# Tuning a helical minibinder against ribonuclease VapC

A tryptophan sits on a helix of ribonuclease VapC, next to a pair of phenylalanines and within reach of several charged side chains. This patch is the site for an 85-residue minibinder with two helices.

Target sequence: MSLVLDSSVALSWFFKDEQTEISRVLLERVAAEAAVVPSLWRYEIANALQTAIRRQRIDTAFRDRALTNLAALPIEIDPECDDQAWTASTTLAERHRLTVYDAAYLELAQRRSLPLATFDTDLIAAAGAEMVPLATM

Starting binder: NERLRRLAARLRRLAKLLARIMWEYFSKAMRRLAKKYDDDDDDDEDDEEEEEELEEELEELEKAYDKVEKVKKALLKEYEEAEKQ

Co-folded model of the target and the binder:
Amino acid sequence: MSLVLDSSVALSWFFKDEQTEISRVLLERVAAEAAVVPSLWRYEIANALQTAIRRQRIDTAFRDRALTNLAALPIEIDPECDDQAWTASTTLAERHRLTVYDAAYLELAQRRSLPLATFDTDLIAAAGAEMVPLATM
Amino acid sequence: NERLRRLAARLRRLAKLLARIMWEYFSKAMRRLAKKYDDDDDDDEDDEEEEEELEEELEELEKAYDKVEKVKKALLKEYEEAEKQ
């Protein structure tokens, strides 16, 4: 069964101080069963890697390899998320006091009836209120 | 179809193996970078030997990734052909 993948979970695969047993299990699950993301996910990933370079955590070779490996994983862009940005995602953001960016993940999980993989406590609480299952072991 | 089930099981196992190689690669790559950005004197022989060992391990992980990826691609092609039948 596929899942909706928050960018923070994917980033945890590359940074040693964020690598956990849960993070590893989710990587293996995504590799085997696929994931779905909103289009903004690609920009969030790229931005986080650029920030890590500016802060001298990683270099450009590390970034390029991380992006190449992510591109080889079965992570698909949902084609309908942009249509929901000013409607359902905005409504969820207001209801749960989320950014619209975070609400896009919740909206996608709800619309596709998929579990949500995230480490963000605000998004976890909102998923519970909306009866969206969280991806776990 | 029993053949398709076996091919799918092998594809899933290879996908998980690639994920484990990726995981190990980035863990070691972060260790190498932490040493690179350290302000300590880089004449320490123990640190220099460890850095070379990490470089060799990273190269081996890259080669392993490439080999497994090739096997997975070939198996996926076989699966798609069997699915058409």
């Amino acid at each position: 069964m596929s899942l909706v993948l928050d960018s923070s979970v994917a980033l945890s695969w590359f940074f040693k101080d964020e690598q956990t047993e849960i993070s590893r299990v989710l990587l293996e699950r995504v590799a085997a069963e696929a994931a779905v993301v909103p289009s903004l996910w690609r920009y969030e990933i790229a931005n986080a890697l650029q920030t890590a370079i500016r802060r001298q955590r990683i270099d450009t070779a590390f970034r390029d390899r991380a992006l190449t490996n992510l591109a080889a994983l079965p992570i698909e862009i949902d084609p309908e998320c942009d249509d929901q940005a000013w409607t359902a995602s905005t409504t969820l953001a207001e209801r749960h006091r989320l950014t619209v960016y975070d609400a896009a993940y919740l909206e996608l999980a709800q619309r596709r009836s998929l579990p949500l993989a995230t480490f963000d406590t605000d998004l976890i609480a909102a998923a519970g209120a909306e009866m969206v299952p969280l991806a776990t072991m | 179809n029993e053949r398709l089930r076996r091919l799918a099981a092998r594809l899933r196992r290879l996908a998980k193996l690639l994920a484990r190689i990726m995981w190990e690669y980035f863990s070691k790559a972060m260790r190498r970078l932490a040493k690179k950005y350290d302000d300590d004197d880089d004449d320490d022989e123990d640190d220099e030997e460890e850095e070379e060992e990490l470089e060799e391990e990273l190269e081996e992980l890259e080669k392993a990734y490439d080999k497994v990826e090739k096997v997975k691609k070939a198996l996926l092609k076989e699966y798609e052909e069997a699915e058409k039948q």

Every structure and outcome here comes from computer prediction, with nothing measured at the bench. The binder's first helix makes nearly all the initial contacts, including those with that tryptophan, the target's Trp13. Mutations always refer to the binder, and each round is compared with the running best, initially the starting design.

## Round 1: A19V, W23Y, Y25F, E62Q

With these four mutations, the modelled interface deteriorates sharply. The binder's Tyr23 gains hydrogen bonds to the target's Ser23 and Arg24 backbone, while Val19 and Phe25 keep their positions' old partners. However, binder positions 62 and 20 lose their salt bridges to the target's Arg65 and Glu28. No single mutation can be blamed.

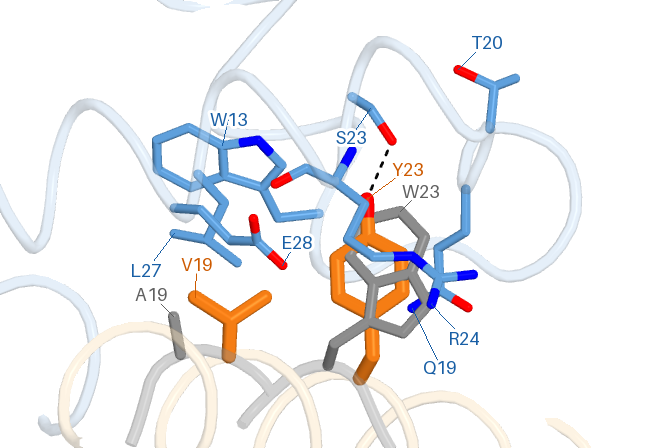
W23Y and A19V near Trp13, Ser23 and Leu27, with old side chains gray, new ones orange and target residues blue. The close-ups each come from a single predicted structure, whose polar contacts are dashed; the text goes by what most predictions agree on, which may be fewer bonds.

## Round 2: E62A

Alanine at position 62, on the second helix, leaves the ranking about the same. It gives up the salt bridge and most of the contact with the target's Arg65, suggesting that this pairing is dispensable.

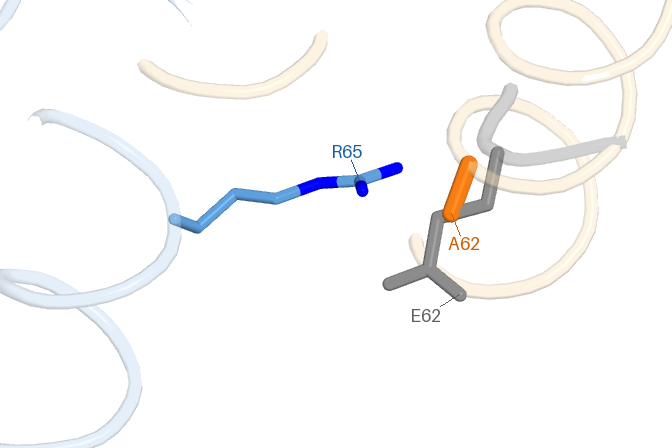
E62A beside the target's Arg65.

## Round 3: K16E

K16E has little predicted effect. Glutamate rests against the target's Ala32 as lysine did. Elsewhere, the binder's Arg20 loses the target's Glu28, while its Asp66 pairs with the target's Arg65.

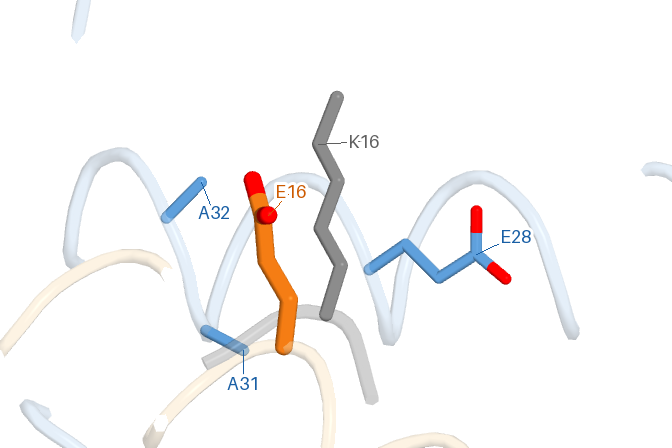
K16E with the target's Glu28, Ala31 and Ala32.

## Round 4: M22L

This variant ranks level with the running best. The binder's Met22 reaches the target's Trp13, Phe14, Leu27, Asn69 and Leu73, whereas leucine retains only Leu27 and Asn69. Methionine's full reach appears unnecessary.

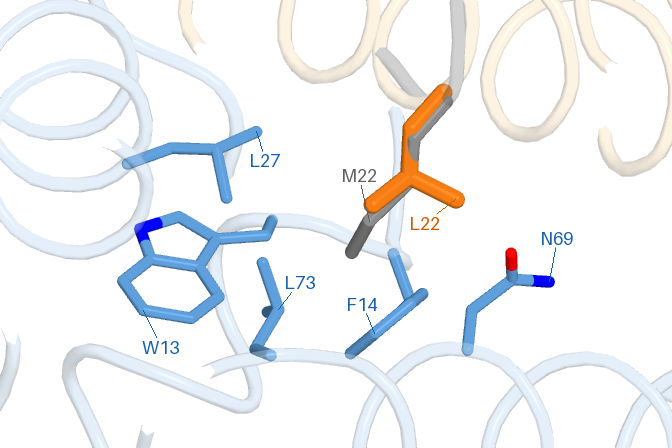
M22L among the target's Trp13, Phe14 and Leu27.

## Round 5: L33K

The modelled interface holds steady with L33K. Leucine lies against the target's Ile58, Asp59 and Phe62, while lysine merely brushes Arg57. The contacts do not explain why losing that packing costs so little.

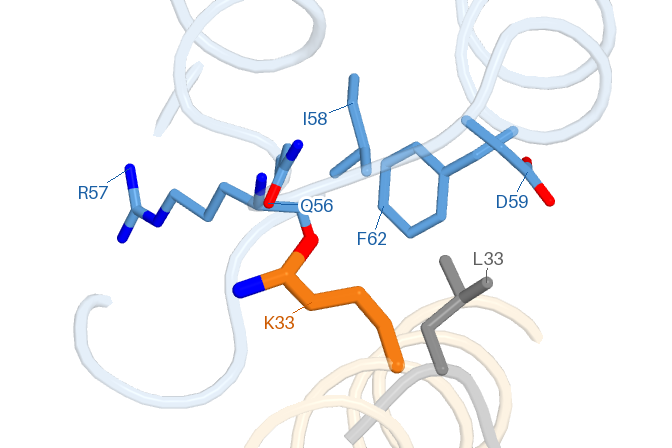
L33K near the target's Arg57, Ile58 and Phe62.

## Round 6: A19K

A19K is predicted to bind far more weakly, and the binder has no reliable placement. Its Ala19 sat against the target's Leu27 and Glu28. A long, charged side chain probably cannot fit there, even with an acid nearby.

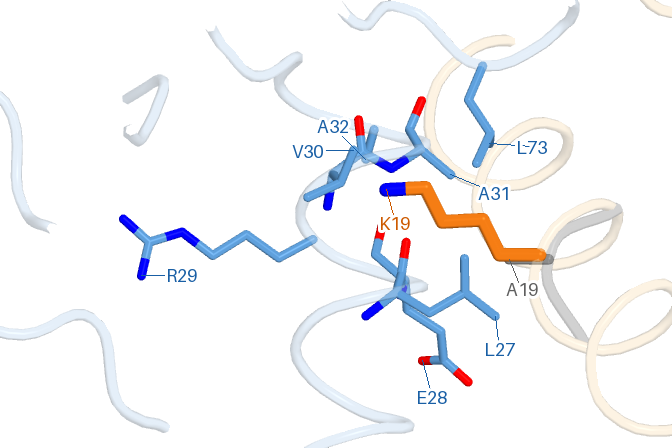
A19K laid onto the earlier design's pose, near the target's Leu27 and Glu28.

## Round 7: W23F

The predicted effect of W23F is positive, and it becomes the running best. Phenylalanine keeps tryptophan's contacts with the target's Trp13, Gln19, Ser23, Arg24 and Leu27, and its backbone now hydrogen-bonds to Gln19.

The binder's Arg12 and Lys16 also gain contact with the target's Ala32 and Glu28, respectively. The smaller ring may let the helix settle more snugly.

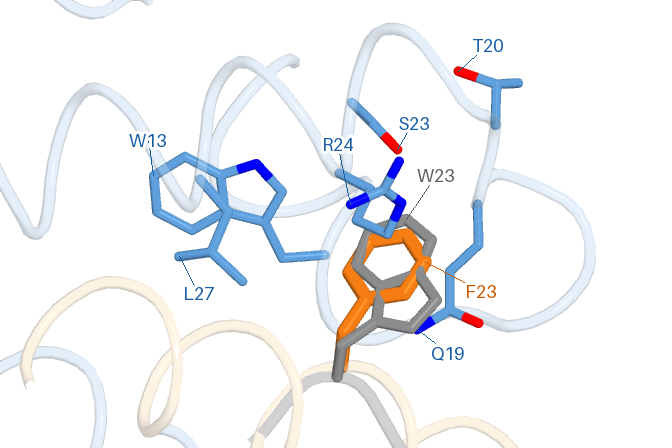
W23F among the target's Trp13, Gln19, Arg24 and Leu27.

## Round 8: K84R

K84R makes no appreciable difference to the ranking. Near the end of the binder's second helix, neither side chain has a lasting contact with the target.

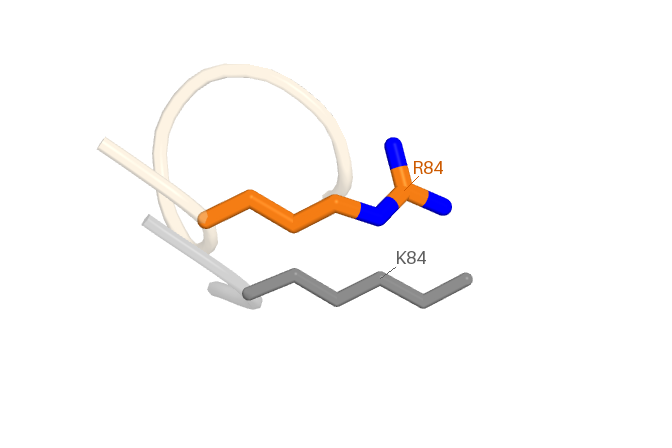
K84R, with no target residue close enough to draw.

## Round 9: F23H, S27A, M30Q, L33I

This combination ranks worse. The binder's His23 loses the target's Leu27, and Gln30 loses Phe62 while hydrogen-bonding to the Lys16 backbone. The binder's Ala27 gains contact with that lysine, and Ile33 keeps leucine's partners. Reduced hydrophobic packing is a plausible cause, though the mutations are not separated.

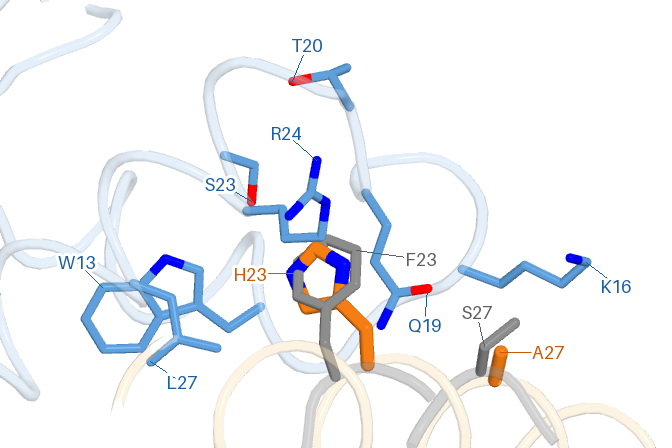
F23H and S27A near the target's Trp13, Lys16 and Leu27.

## Round 10: R12K, F23E, K36G, Y65F

Together these have a strongly negative predicted effect. Of the ring's former partners, the binder's Glu23 keeps only the target's Arg24. Its Gly36 cannot pair with the target's Asp59, its Lys12 only grazes Ala32, and its Phe65 settles against Asn69 and Ala72. Replacing a well-packed ring with a charge is a likely contributor.

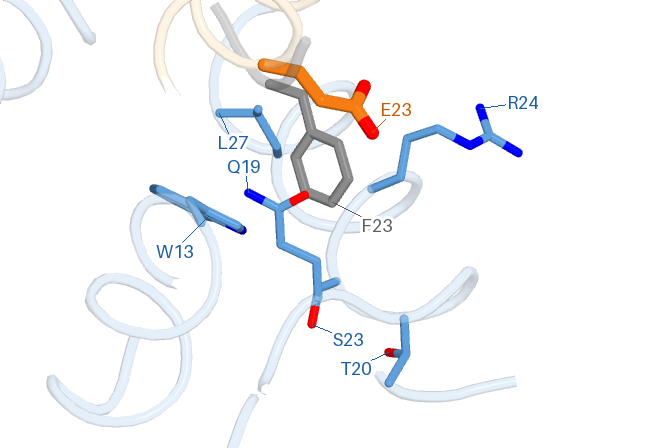
F23E with the target's Trp13, Arg24 and Leu27.

## Round 11: M30E

The ranking stays much the same with M30E. Like methionine, glutamate touches the target's Phe15 and Phe62. It adds a salt bridge to Arg57 and a hydrogen bond to the Lys16 backbone, but repulsion from the target's nearby Asp17 may offset them.

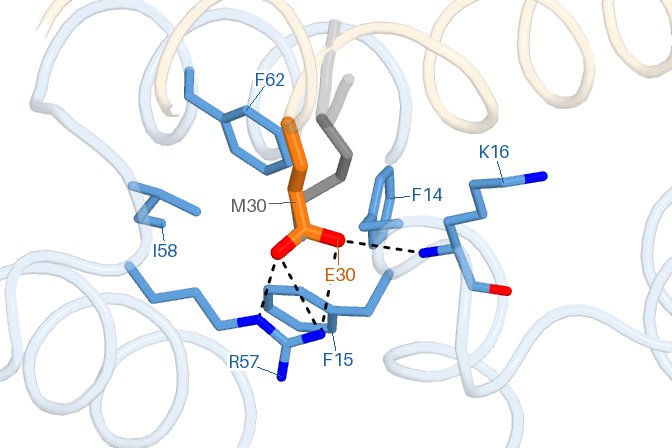
M30E among the target's Phe15, Lys16, Arg57 and Phe62.

## Round 12: A15D, M22A, Y25F, E62V

This set ranks far worse, with no dependable binding arrangement. Previously, the binder's Ala15 touched the target's Ala31, its Met22 lay against Trp13 and Phe14, and its Tyr25 and Glu62 made polar contacts with Arg65. Disturbing all these together may be too much.

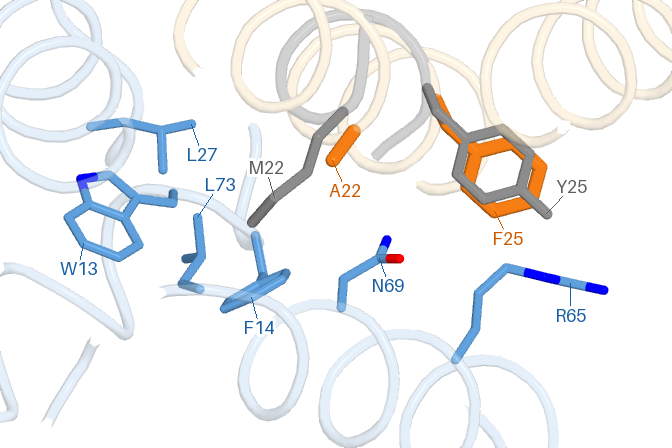
M22A and Y25F laid onto the earlier design's pose, near the target's Trp13, Phe14 and Arg65.

## Round 13: F26Y

F26Y is predicted to bind about as well as the running best. The ring stays against the target's Phe14, Phe62, Arg65, Ala66 and Asn69, adding hydrogen bonds to Asn69 and the backbone of Arg65 and Ala66. These may only repay the cost of removing water from the hydroxyl.

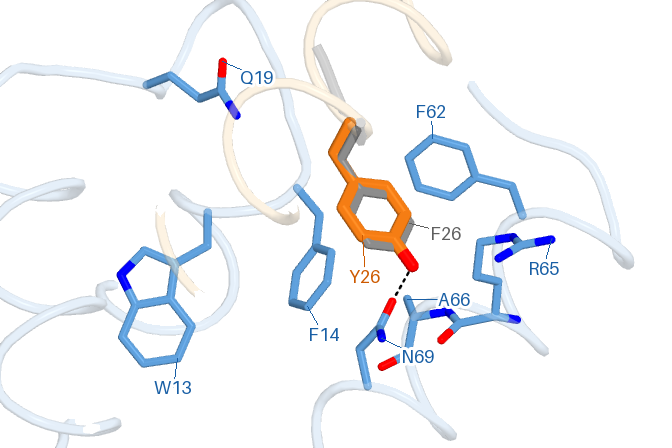
F26Y among the target's Phe14, Phe62, Arg65 and Asn69.

## Round 14: K36Y

The predicted effect of K36Y is neutral. Lysine's salt bridge to the target's Asp59 disappears, and tyrosine finds no stable partner. This charge pair at the edge of the site seems to contribute little.

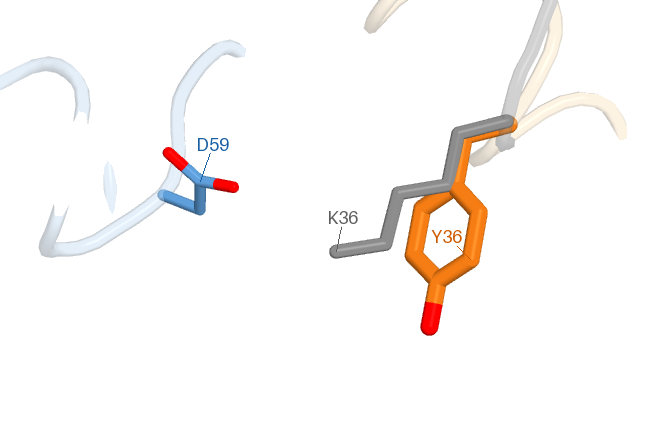
K36Y beside the target's Asp59.

## Round 15: M30L

With M30L, the modelled interface deteriorates. Leucine keeps the target's Phe15, Lys16 and Phe62, but the binder's Arg12 loses Ala32 and its Met22 loses Trp13. Since unbranched methionine and glutamate both suit this position, leucine's branching may nudge the helix out of place.

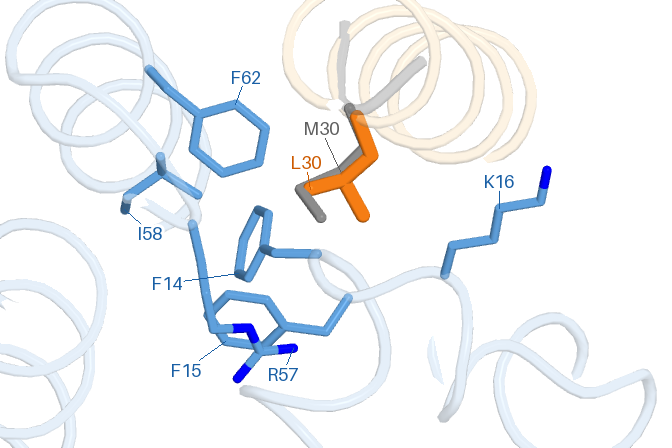
M30L near the target's Phe15, Lys16 and Phe62.

## Round 16: Y37N

Y37N ranks alongside the running best. Packing against the target's Gln56 gives way to a hydrogen bond with its backbone, and the binder's Leu33 and Lys36 lose Asp59. This loop seems to accept either kind of contact.

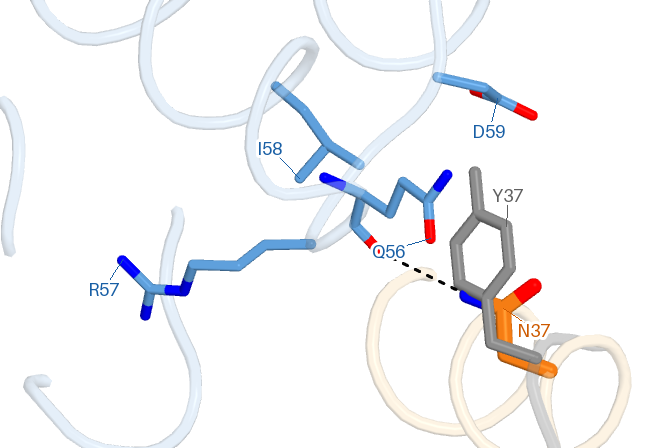
Y37N by the target's Gln56 and Asp59.

## Round 17: R12K, K16R, R31T, A34E

This variant is predicted to bind more tightly, and all four mutations pass into the running best. The binder's Lys12 and Arg16 keep their positions' packing and both form salt bridges with the target's Glu33.

Further along, positions 31 and 34 had no persistent contacts. Now the binder's Thr31 hydrogen-bonds to the target's Lys16, and its Glu34 forms a salt bridge with the same lysine. Better charge matching probably helps, but the credit belongs to the group.

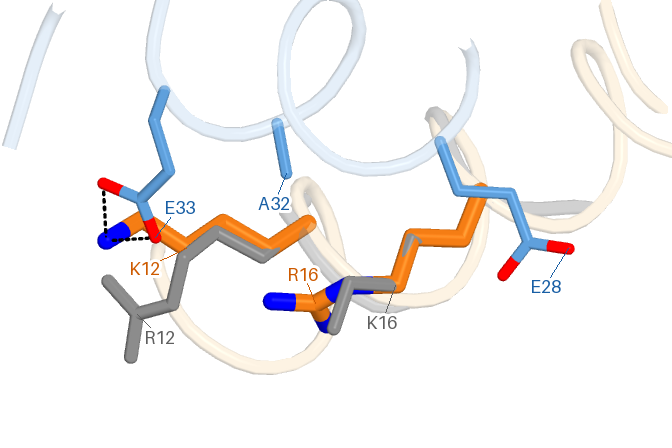
K16R and R12K with the target's Glu28, Ala32 and Glu33.

## Round 18: K12E, F23I, S27G, L33S

Predicted binding is much weaker with these mutations. The binder's Glu12 loses the salt bridge to the target's Glu33, Ile23 loses contact with Ser23, and Ser33 only skims Ile58 and Phe62. The binder's Gly27 makes as little contact as serine did, but may loosen the helix. Their separate effects are unknown.

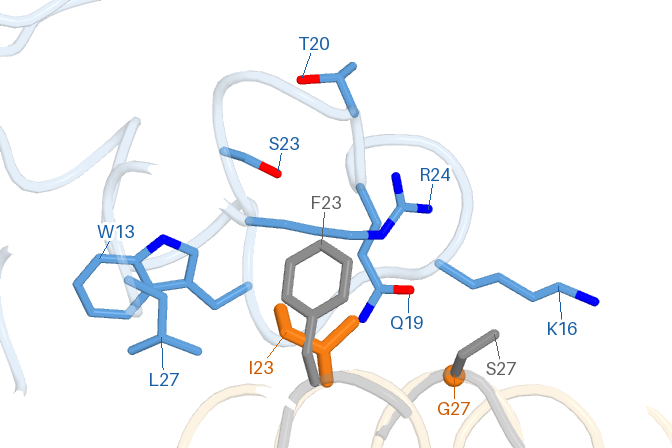
F23I and S27G near the target's Trp13, Gln19 and Ser23.

## Round 19: A15D, R16M, M22V, Y65Q

The ranking is essentially unchanged by this set. Both salt bridges to the target's Glu33 vanish, and the binder's Val22 keeps only Phe14 and Leu27. Perhaps in compensation, its Asp15 touches the target's Ala32 as well as Ala31, and its Gln65 hydrogen-bonds to Arg65 and Asn69. Aspartate at position 15, also present in round 12, is tolerated in this company.

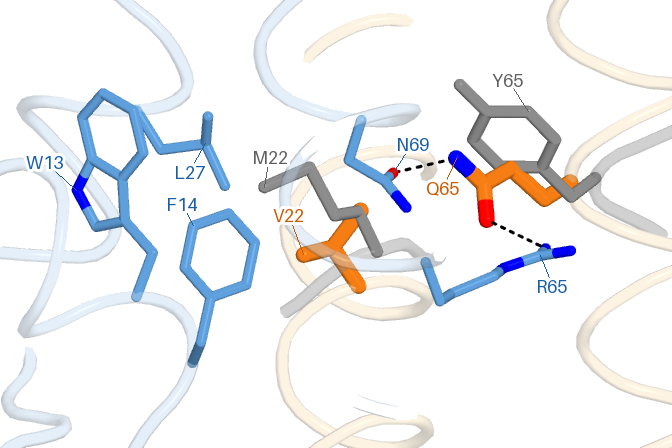
M22V and Y65Q near the target's Phe14, Leu27, Arg65 and Asn69.

## What this target wants

The overall best is the design from round 17, carrying R12K, K16R, W23F, R31T and A34E. It ranks far better than the start, and its interface is predicted with confidence.

Final binder: NERLRRLAARLKRLARLLARIMFEYFSKAMTRLEKKYDDDDDDDEDDEEEEEELEEELEELEKAYDKVEKVKKALLKEYEEAEKQ

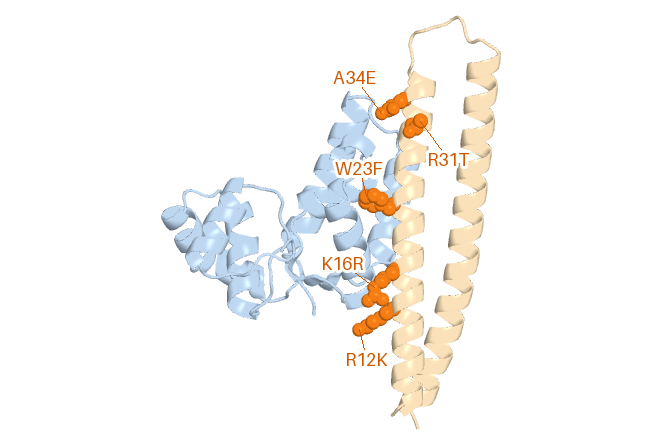
The final complex, with the target pale blue, the binder pale orange and side chains that differ from the start as orange spheres.

The predictions favor a hydrophobic face on the binder's first helix. At its center, phenylalanine at position 23 meets the target's Trp13 and Leu27, while phenylalanine or tyrosine at 26 covers Phe14 and Phe62. Position 19 appears to need a small residue such as alanine. Position 22 accepts methionine or leucine, and position 30 does better with methionine or glutamate than with leucine.

Around that core, the predictions favor, as a group, basic residues at binder positions 12 and 16 facing the target's Glu33, with threonine at 31 and glutamate at 34 facing its Lys16. Binder positions 33, 36, 37 and 62 each tolerate a substitution on their own, and extra hydrogen bonds do not guarantee a gain.

The clearest mutations to avoid are lysine at 19 and leucine at 30. Replacing Phe23 or removing the hydroxyl of the binder's Tyr25 also looks risky, although those changes appear only in combinations.